The starting design, a 64-residue minibinder, lay across the strands and loops of a cyanobacterial choice-of-anchor A domain-containing protein.

Target: MAVTLALGISAKANAVELGAASDYNVFVLGDITQKYTDIEGKLAAGGNVNFVGGLGSRLANNSGNVVVAGQNLTLSNGQVYHGNAVYGGTANVSSNVGFPQGTLSKGNPIDFNAAGEELRSLSQYLATLTPTGQTTVQPWGAINLSGTGTAFNVFNLSGTDVSKTNYFEIKGDANSTILVNISGKDVSLQNFGFNILGTDKQKVIYNFYEATNLTASGIGIQGSILAPLANFNFNNGQVNGNVVVASLTGNGESHNYLFNGDLPSVPKTETYYNPPNTTNNNNPPTPTSVPEPANLPGLGLIALGFGIFRHKRNPTTCLK

Starting binder: MRRLSRATRELLDRYVEYLELADRADELGRGLGPASLGFTEADMDTIFRPQAAPDIPERWRRRR

Backbone model:
């Protein structure tokens, strides 16, 4: 029965829907600077990590690399729980920072350049998907997103509307995945609650596909953030999901409710043939996408059942 | 090694209360920050400094 596949209990151990970022509560392509906060899961940053607080408090013991800094790691107070910290450049870790079940070592376990290209490509691809649900913005600014009874629901929402709203609600079927594509280069989140009905916050992802400045204050975000271009300034609140951003500042908390919905894969448009070269002097190689037959669980085929469409997208996405 | 001062214990108790309020706000999709409840940067530095007291109350370990 197709229903048994929808249980997802056993299949979600291979959650690769956010690529290299999938297992990271917080995945920052550049720098993170946060003080007086906690990240309940794993942290990775391609640049420098400057952090005061607890890291990995909700992870199982022996979780491997809990903190990965692509460059310099600075930990002033707090603890790294349930695993290791790894840094690429230098480490400045105060003697009062504990590693009760792990070590601190130098290494580069993550290719942040490749991860960044993968995540930016995913964000751009998801933004091209045709909306399947209905977005309603009331005259007083309330936002209602209503799914259409399918397993995968796509909504378009303007950053301007979300920056001004005082009420936000998503209705979806049980276990359905919710993708919200949010436009705008500058988006601010405050003064509303996230009301998720019918489905789970771990099935919800907010794709800020063009935001370069994202701010959140005094807010409890229910779902995961995919904002690979954004400098995220986040204060006085929490995110209950993954955080994928270009940079992260502030005292906001990150809670380890990793995304476990299903997303369509970026189409692997690969050319096995490069054009006859006209200039080979220092030209960068064309990125080659290799098909990965085992990279897509069987649930990816279910996503194709949503009536795959490449119709017009919101013109704003094309105008950057 | 001595017990935590009364002022530090009271500060930590206020912080636990803040965490409980923040959890309730989170259930409504809202967020609170420590500054909204009057915590200074010096308070936060004290709160986040590791405590070596042998009798740290269990309530200060309310991470889930």
């Amino acid at each position: 029965m197709a229903v048994t596949l929808a249980l997802g209990i056993s299949a979600k151990a291979n959650a690769v829907e956010l690529g290299a970022a999938s297992d990271y509560n917080v995945f920052v392509l550049g720098d993170i600077t946060q003080k007086y906060t906690d990240i309940e899961g794993k942290l990775a940053a391609g640049g420098n990590v400057n952090f005061v607080g607890g890291l990995g408090s909700r992870l199982a013991n022996n979780s491997g690399n809990v903190v990965v800094a692509g460059q310099n790691l600075t930990l002033s107070n707090g603890q790294v729980y349930h695993g290791n910290a790894v840094y690429g450049g230098t480490a400045n870790v105060s003697s009062n920072v504990g590693f009760p079940q792990g070590t601190l070592s130098k290494g580069n376990p993550i290719d942040f350049n490749a991860a960044g290209e993968e995540l930016r490509s995913l964000s751009q691809y998801l933004a091209t998907l045709t909306p399947t649900g209905q977005t309603t913005v009331q005259p007083w600014g309330a936002i209602n997103l209503s799914g259409t009874g399918t397993a995968f629901n796509v909504f378009n929402l303007s950053g301007t509307d979300v920056s001004k709203t005082n009420y936000f609600e998503i209705k979806g079927d049980a276990n359905s995945t919710i993708l919200v594509n949010i436009s705008g280069k500058d988006v601010s989140l405050q003064n509303f609650g996230f009301n998720i009905l019918g489905t789970d916050k771990q099935k919800v992802i907010y794709n800020f596909y063009e935001a370069t400045n994202l701010t959140a204050s005094g807010i409890g975000i229910q779902g995961s953030i995919l904002a690979p271009l954004a400098n995220f300034n986040f204060n006085n609140g929490q995110v209950n999901g993954n955080v994928v951003v270009a940079s992260l500042t502030g005292n906001g908390e990150s809670h380890n409710y990793l995304f476990n919905g299903d997303l369509p894969s970026v189409p692997k448009t690969e050319t096995y043939y490069n054009p006859p070269n006209t200039t080979n002097n220092n030209n960068p190689p064309t990125p080659t996408s290799v098909p990965e037959p085992a990279n897509l669980p069987g649930l990816g085929l279910i996503a194709l059942g949503f009536g795959i469409f490449r119709h017009k997208r919101n013109p704003t996405t094309c105008l950057k | 090694m001595r017990r935590l001062s009364r002022a530090t214990r009271e500060l930590l108790d206020r912080y636990v209360e803040y965490l409980e309020l923040a959890d309730r706000a989170d259930e409504l999709g809202r967020g609170l920050g420590p500054a909204s409840l009057g915590f200074t940067e010096a308070d936060m530095d004290t709160i986040f400094r590791p405590q070596a007291a042998p009798d740290i109350p269990e309530r200060w370990r309310r991470r889930r």

Asp26, in the binder's first helix, hydrogen-bonded to target Gln222 and Asn240, and the following loop paired backbones with target Gly218 and Gly220. The second helix set Glu41, Met44 and Phe48 against target Tyr36, while Arg63 in the tail formed a salt bridge with target Asp38. All structures and effects on binding here are computed, presumably reasonable guesses rather than measurements.

In the first step, Phe48Tyr was predicted to make the design bind better. The ring still rested on target Tyr36, Thr37 and Gly53, and the added hydroxyl bonded to the target's Thr37 backbone and Asp38, probably explaining the gain. The pose shifted, bringing binder Ala35 and Ser36 to target Asn236. This mutant became the parent.

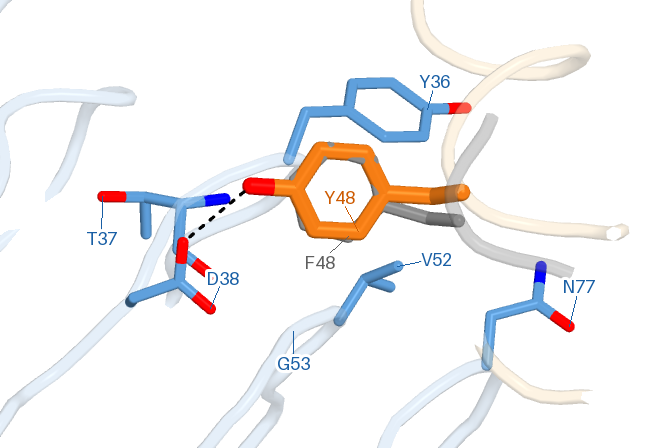
Phe48Tyr near target Tyr36, Thr37 and Asp38, with the old side chain gray, the new one orange and target residues blue. Here and below, any dashes link polar atoms that lie close in one sampled model; the text follows the consensus of the predictions, so the two can differ.

The Ala52His mutant was expected to bind far less avidly than the parent. This second-helix alanine had nestled against target Asn77 and Asn96; histidine found no lasting contact, and bonds to target Asn236 and Asn240 disappeared as the binder shifted. The ring was probably too bulky.

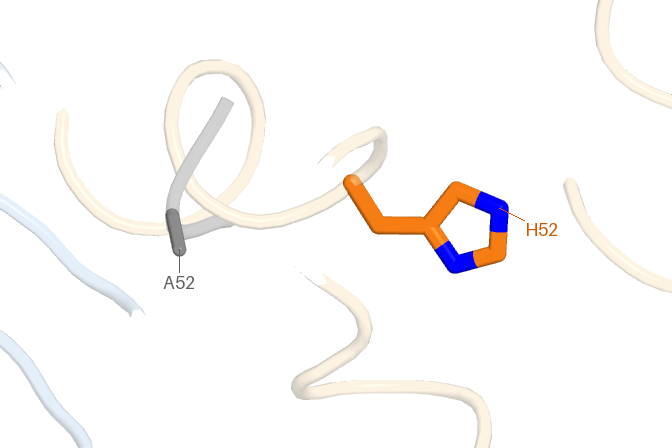
Ala52His, with the old binder overlaid on the new pose and no target residue near enough to draw.

Predicted affinity for Met44Tyr was severely compromised. Methionine had lain against target Tyr36, whereas tyrosine met target Asn236 in a different pose, suggesting that the original site could not accommodate a rigid ring.

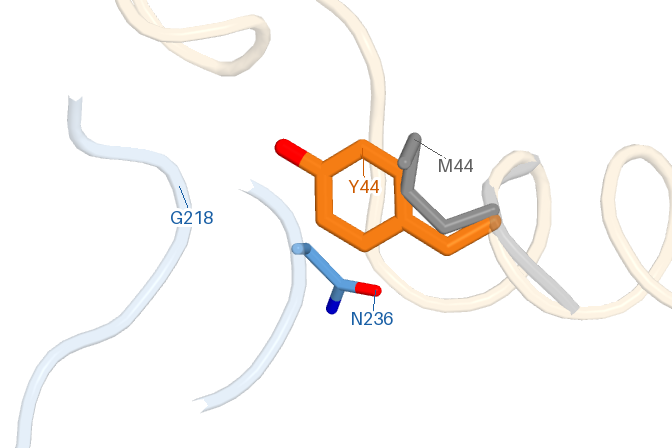
Met44Tyr near target Gly218 and Asn236, with the old binder overlaid on the new pose.

Leu32Gly made modelled binding much worse. Both residues only grazed the target around Asn236, but the binder's loop lost hydrogen bonds, including one the parent made from Gly29 to target Phe194. Another glycine may have left the loop too flexible.

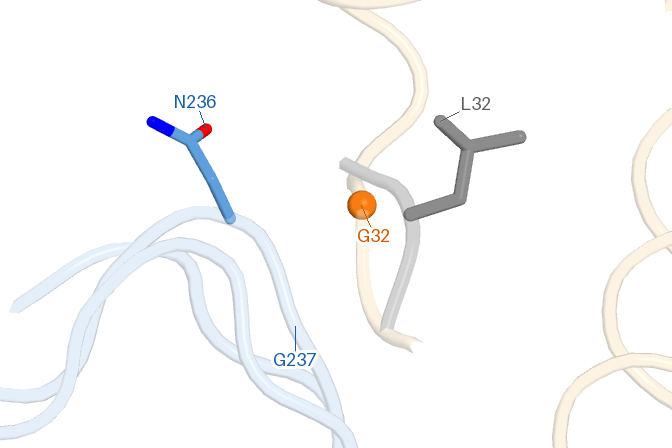
Leu32Gly beside target Asn236 and Gly237.

The Arg30Tyr, Pro50Glu, Ala52Ser mutant was predicted to bind more avidly than the parent. Tyr30 extended the loop's packing from target Gly193 to Phe192 and bonded through its backbone to target Gln238. Ser52 kept alanine's packing and added hydrogen bonds to the backbone of target Asn77 and Gly78. Position 50 had no persistent contact before or after. All three mutations were carried forward, their contributions unresolved.

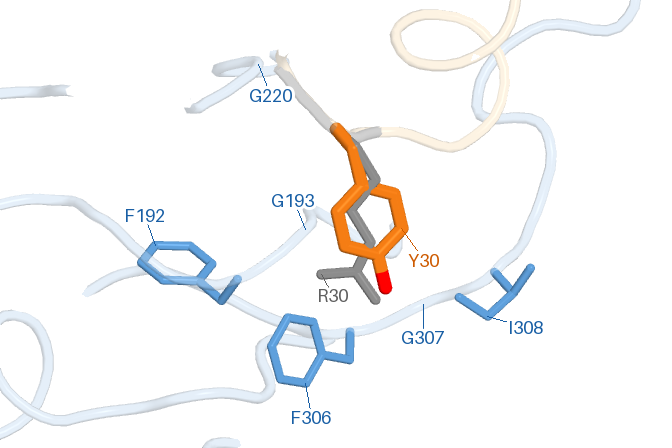
Arg30Tyr near target Phe192 and Gly193, with the old binder overlaid on the new pose.

Computed affinity fell sharply with Asp26Tyr, Gly29Tyr and Tyr30Thr. Tyr26 packed broadly but gave up aspartate's side-chain bonds to target Gln222, Gln238 and Asn240. Tyr29 lost the backbone bond to target Phe194, and Thr30 lay against target Asn191 and Phe192. The added bulk apparently could not replace the polar network.

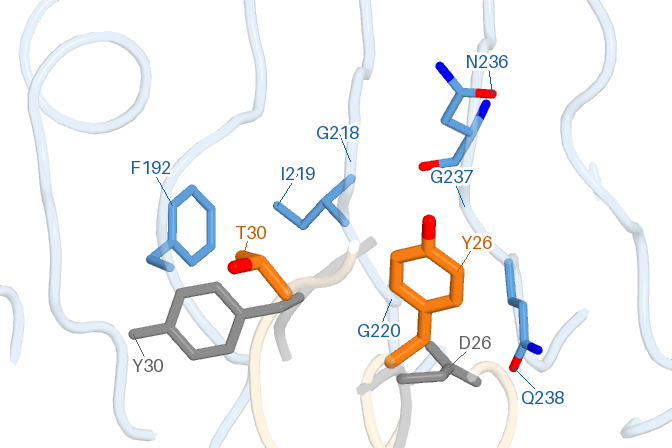
Asp26Tyr and Tyr30Thr near target Phe192, Gly220 and Gln238, with the old binder overlaid on the new pose.

Ala35Asp made little difference to predicted binding and was not kept. Where the loop alanine had brushed target Asn236, aspartate hydrogen-bonded to it, perhaps only repaying the cost of shedding water.

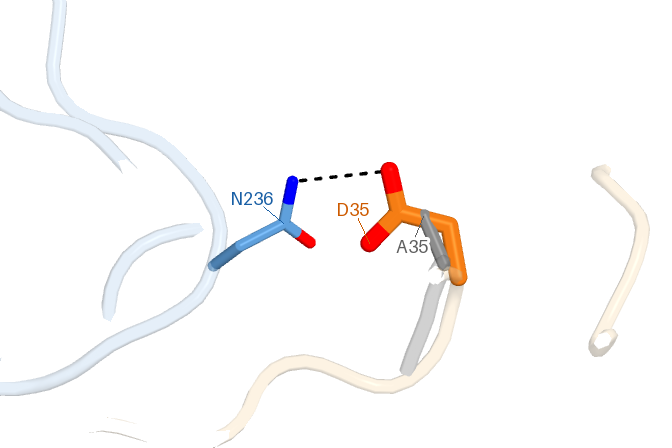
Ala35Asp beside target Asn236.

The Gly33Leu, Arg62His, Arg63Lys mutant was expected to bind far more weakly than the parent. Previously, Gly33 had skimmed target Asn236 and Gly237, Arg62 had paired with target Asp38, and Arg63 had just reached target Ser57. The mutant could not be placed reliably, so its contacts offered no explanation.

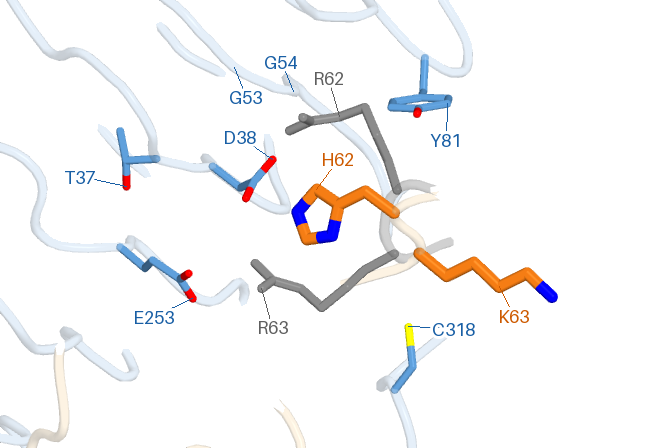
Arg62His and Arg63Lys, overlaid on the parent's pose, near target Asp38, Gly53 and Glu253.

Predicted affinity improved with Leu32Phe, Glu41Asp and Arg62Lys. Lys62 bridged both Asp38 and Glu253 of the target, where arginine had engaged only the former. Phe32 stayed peripheral, and the shorter Asp41 lost a salt bridge to target Lys35. In the shifted pose, binder Gly31 paired backbones with target Ile219. Lysine's fit between the acids plausibly helped, though it was not tested alone. This became the parent.

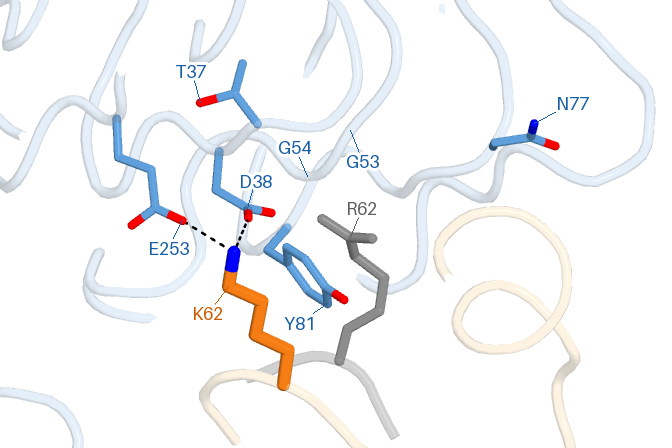
Arg62Lys near target Asp38, Tyr81 and Glu253.

Arg63Tyr made the design bind better in the model. Arginine had paired with target Glu40 but sat near the like charge of target Arg58. Tyrosine spread over target Asp38, Glu40, Ser57 and Arg58 and hydrogen-bonded to that glutamate. A neutral, polar ring seemed better suited to this patch of mixed charge, and it was retained.

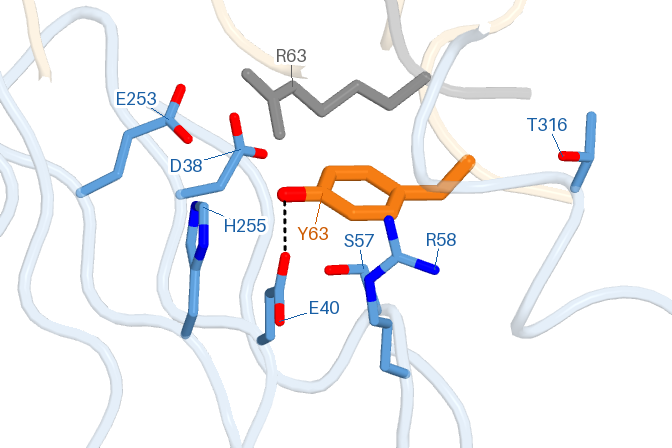
Arg63Tyr among target Asp38, Glu40, Ser57 and Arg58.

The Asp41Glu, Tyr48Phe, Ser52Ala mutant was expected to bind about as well as the parent, which was kept. Glu41 regained target Lys35, Phe48 lost contact with target Asp38, and Ala52 made the same contacts that serine by then did. Either the changes offset one another, or the hydroxyls mattered little in this background.

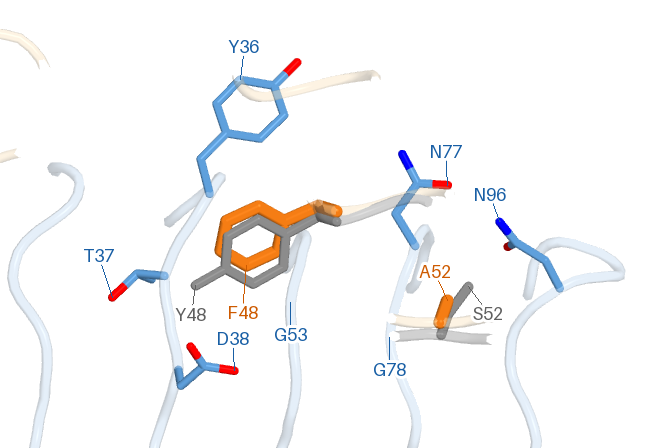
Tyr48Phe and Ser52Ala near target Tyr36, Asp38, Asn77 and Gly78.

Computed affinity for Leu28Val was essentially unaltered, and leucine stayed. Either side chain at this first-helix position made only glancing contact with target Phe194.

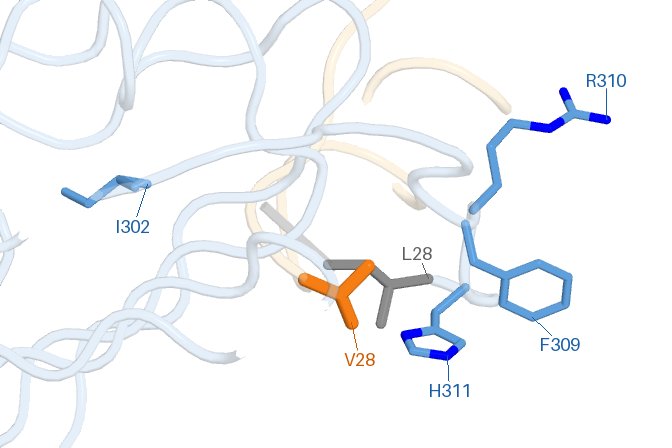
Leu28Val with target Ile302, Phe309 and His311.

Together, Arg24Leu, Leu28Trp and Tyr48Trp worsened predicted binding. Leu24 lost arginine's packing against target Phe309, while Trp28 remained marginal. Trp48 still covered target Tyr36 but lost the hydrogen bond to target Asp38 and the packing on target Thr37. Changes at either 24 or 48 could have been responsible.

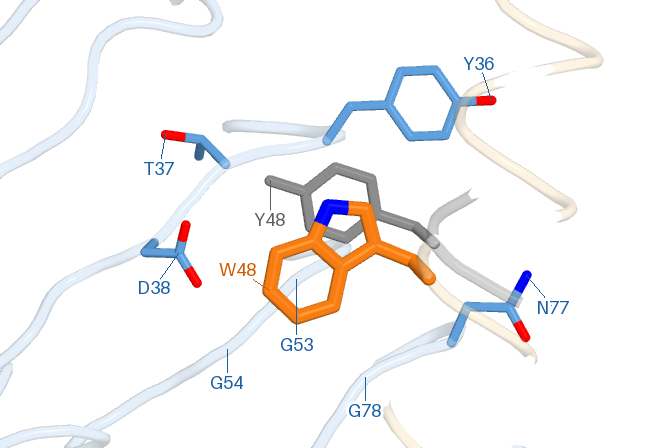
Tyr48Trp near target Tyr36, Asp38, Gly53 and Gly54.

The Phe32Leu, Tyr48Phe, Tyr63Arg mutant was predicted to bind less avidly than the parent. Leu32 stayed peripheral, Phe48 let go of target Asp38, and Arg63 found no stable partner. Binder Gly31 also lost its bond to target Ile219. Since Phe48 had been tolerated in another combination, losing Tyr63 was the likelier cause.

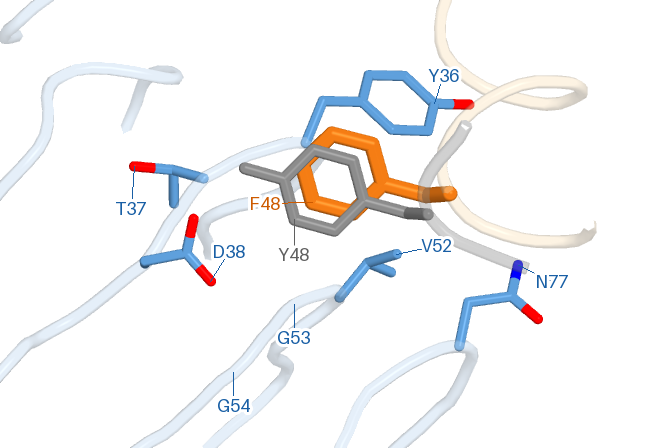
Tyr48Phe near target Tyr36, Thr37 and Asp38.

Modelled affinity was greatly reduced by Gly29Ser, Tyr63Asn and Arg64Leu. Ser29 bonded to target Phe194 through its side chain instead of its backbone. Asn63 bonded to target Asp38 and Ser57 but no longer covered target Glu40 and Arg58, and position 64 remained unengaged. Both the altered loop pairing and the missing ring may have contributed.

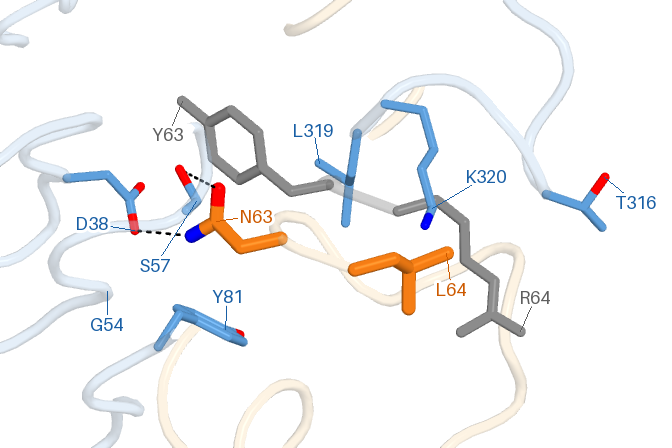
Tyr63Asn and Arg64Leu near target Asp38, Ser57 and Tyr81.

Asp41Glu, Lys62Arg and Tyr63Arg were predicted to make the design bind worse. Glu41 recovered target Lys35, but Arg62 missed target Glu253 and Arg63 merely brushed target Ser57. The restored salt bridge apparently did not compensate for the tail's losses.

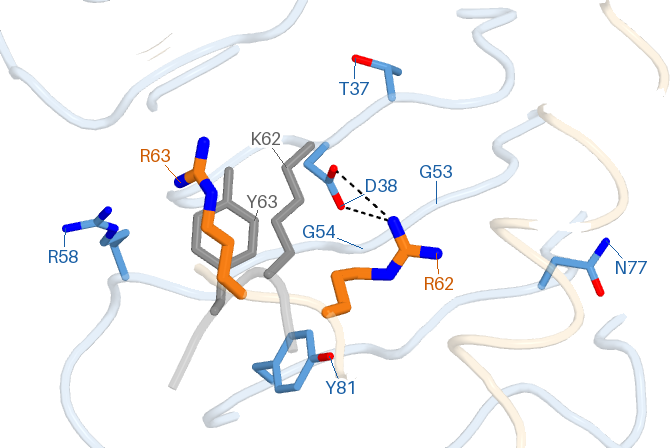
Tyr63Arg and Lys62Arg near target Asp38, Gly53 and Arg58.

The Tyr30Phe mutant was expected to bind much as the parent did, and was not adopted. It lost contact with target Leu301 and Leu304 but kept the packing on target Phe192 and Gly193 and the backbone bond to target Gln238, so the hydroxyl looked dispensable.

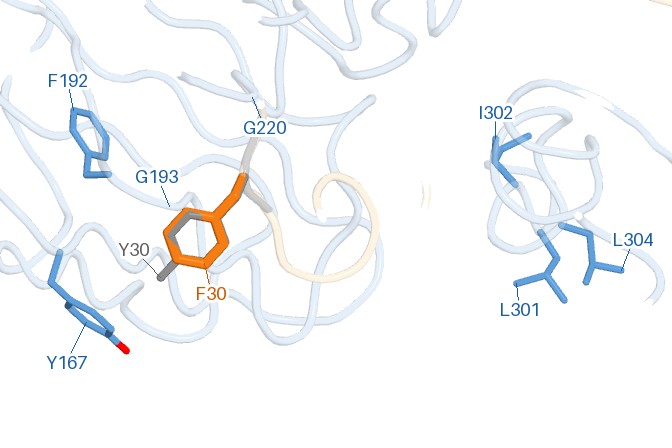
Tyr30Phe near target Phe192, Gly193, Leu301 and Leu304.

The best design was therefore the one reached at the Arg63Tyr step, predicted to bind far better than the start, with a confidently modelled interface. It carried Arg30Tyr, Leu32Phe, Glu41Asp, Phe48Tyr, Pro50Glu, Ala52Ser, Arg62Lys and Arg63Tyr.

Final binder: MRRLSRATRELLDRYVEYLELADRADELGYGFGPASLGFTDADMDTIYREQSAPDIPERWRKYR

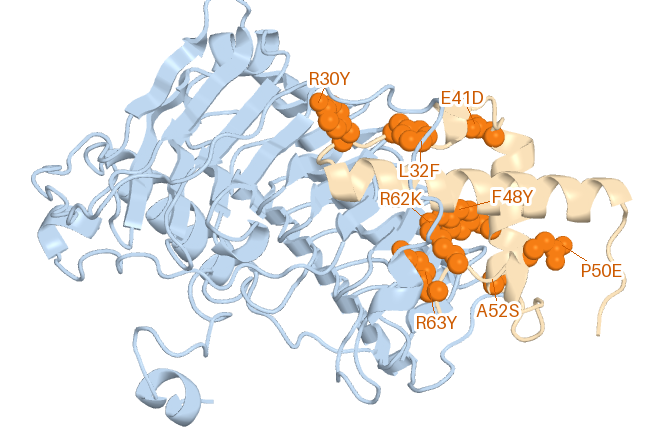
The final complex, with the target pale blue, the binder pale orange and side chains that differ from the start as orange spheres.

The predictions favored a binder anchored in three regions. Around the loop, they favored Asp26 against the target's amide side chains, glycines at 29 and 31 for backbone pairing, and an aromatic ring at 30 over target Phe192. Along the second helix, they favored Met44, Asp45 and Tyr48 around target Tyr36, with phenylalanine sometimes tolerated at 48, and a small alanine or serine at 52. In the tail, they favored Lys62 between target Asp38 and Glu253, and Tyr63 across target Glu40 and Arg58. They disfavored tyrosine at 44, histidine at 52, glycine at 32, arginine at 63, and combinations that disturbed the hydrogen bonds of binder Asp26 or Gly29.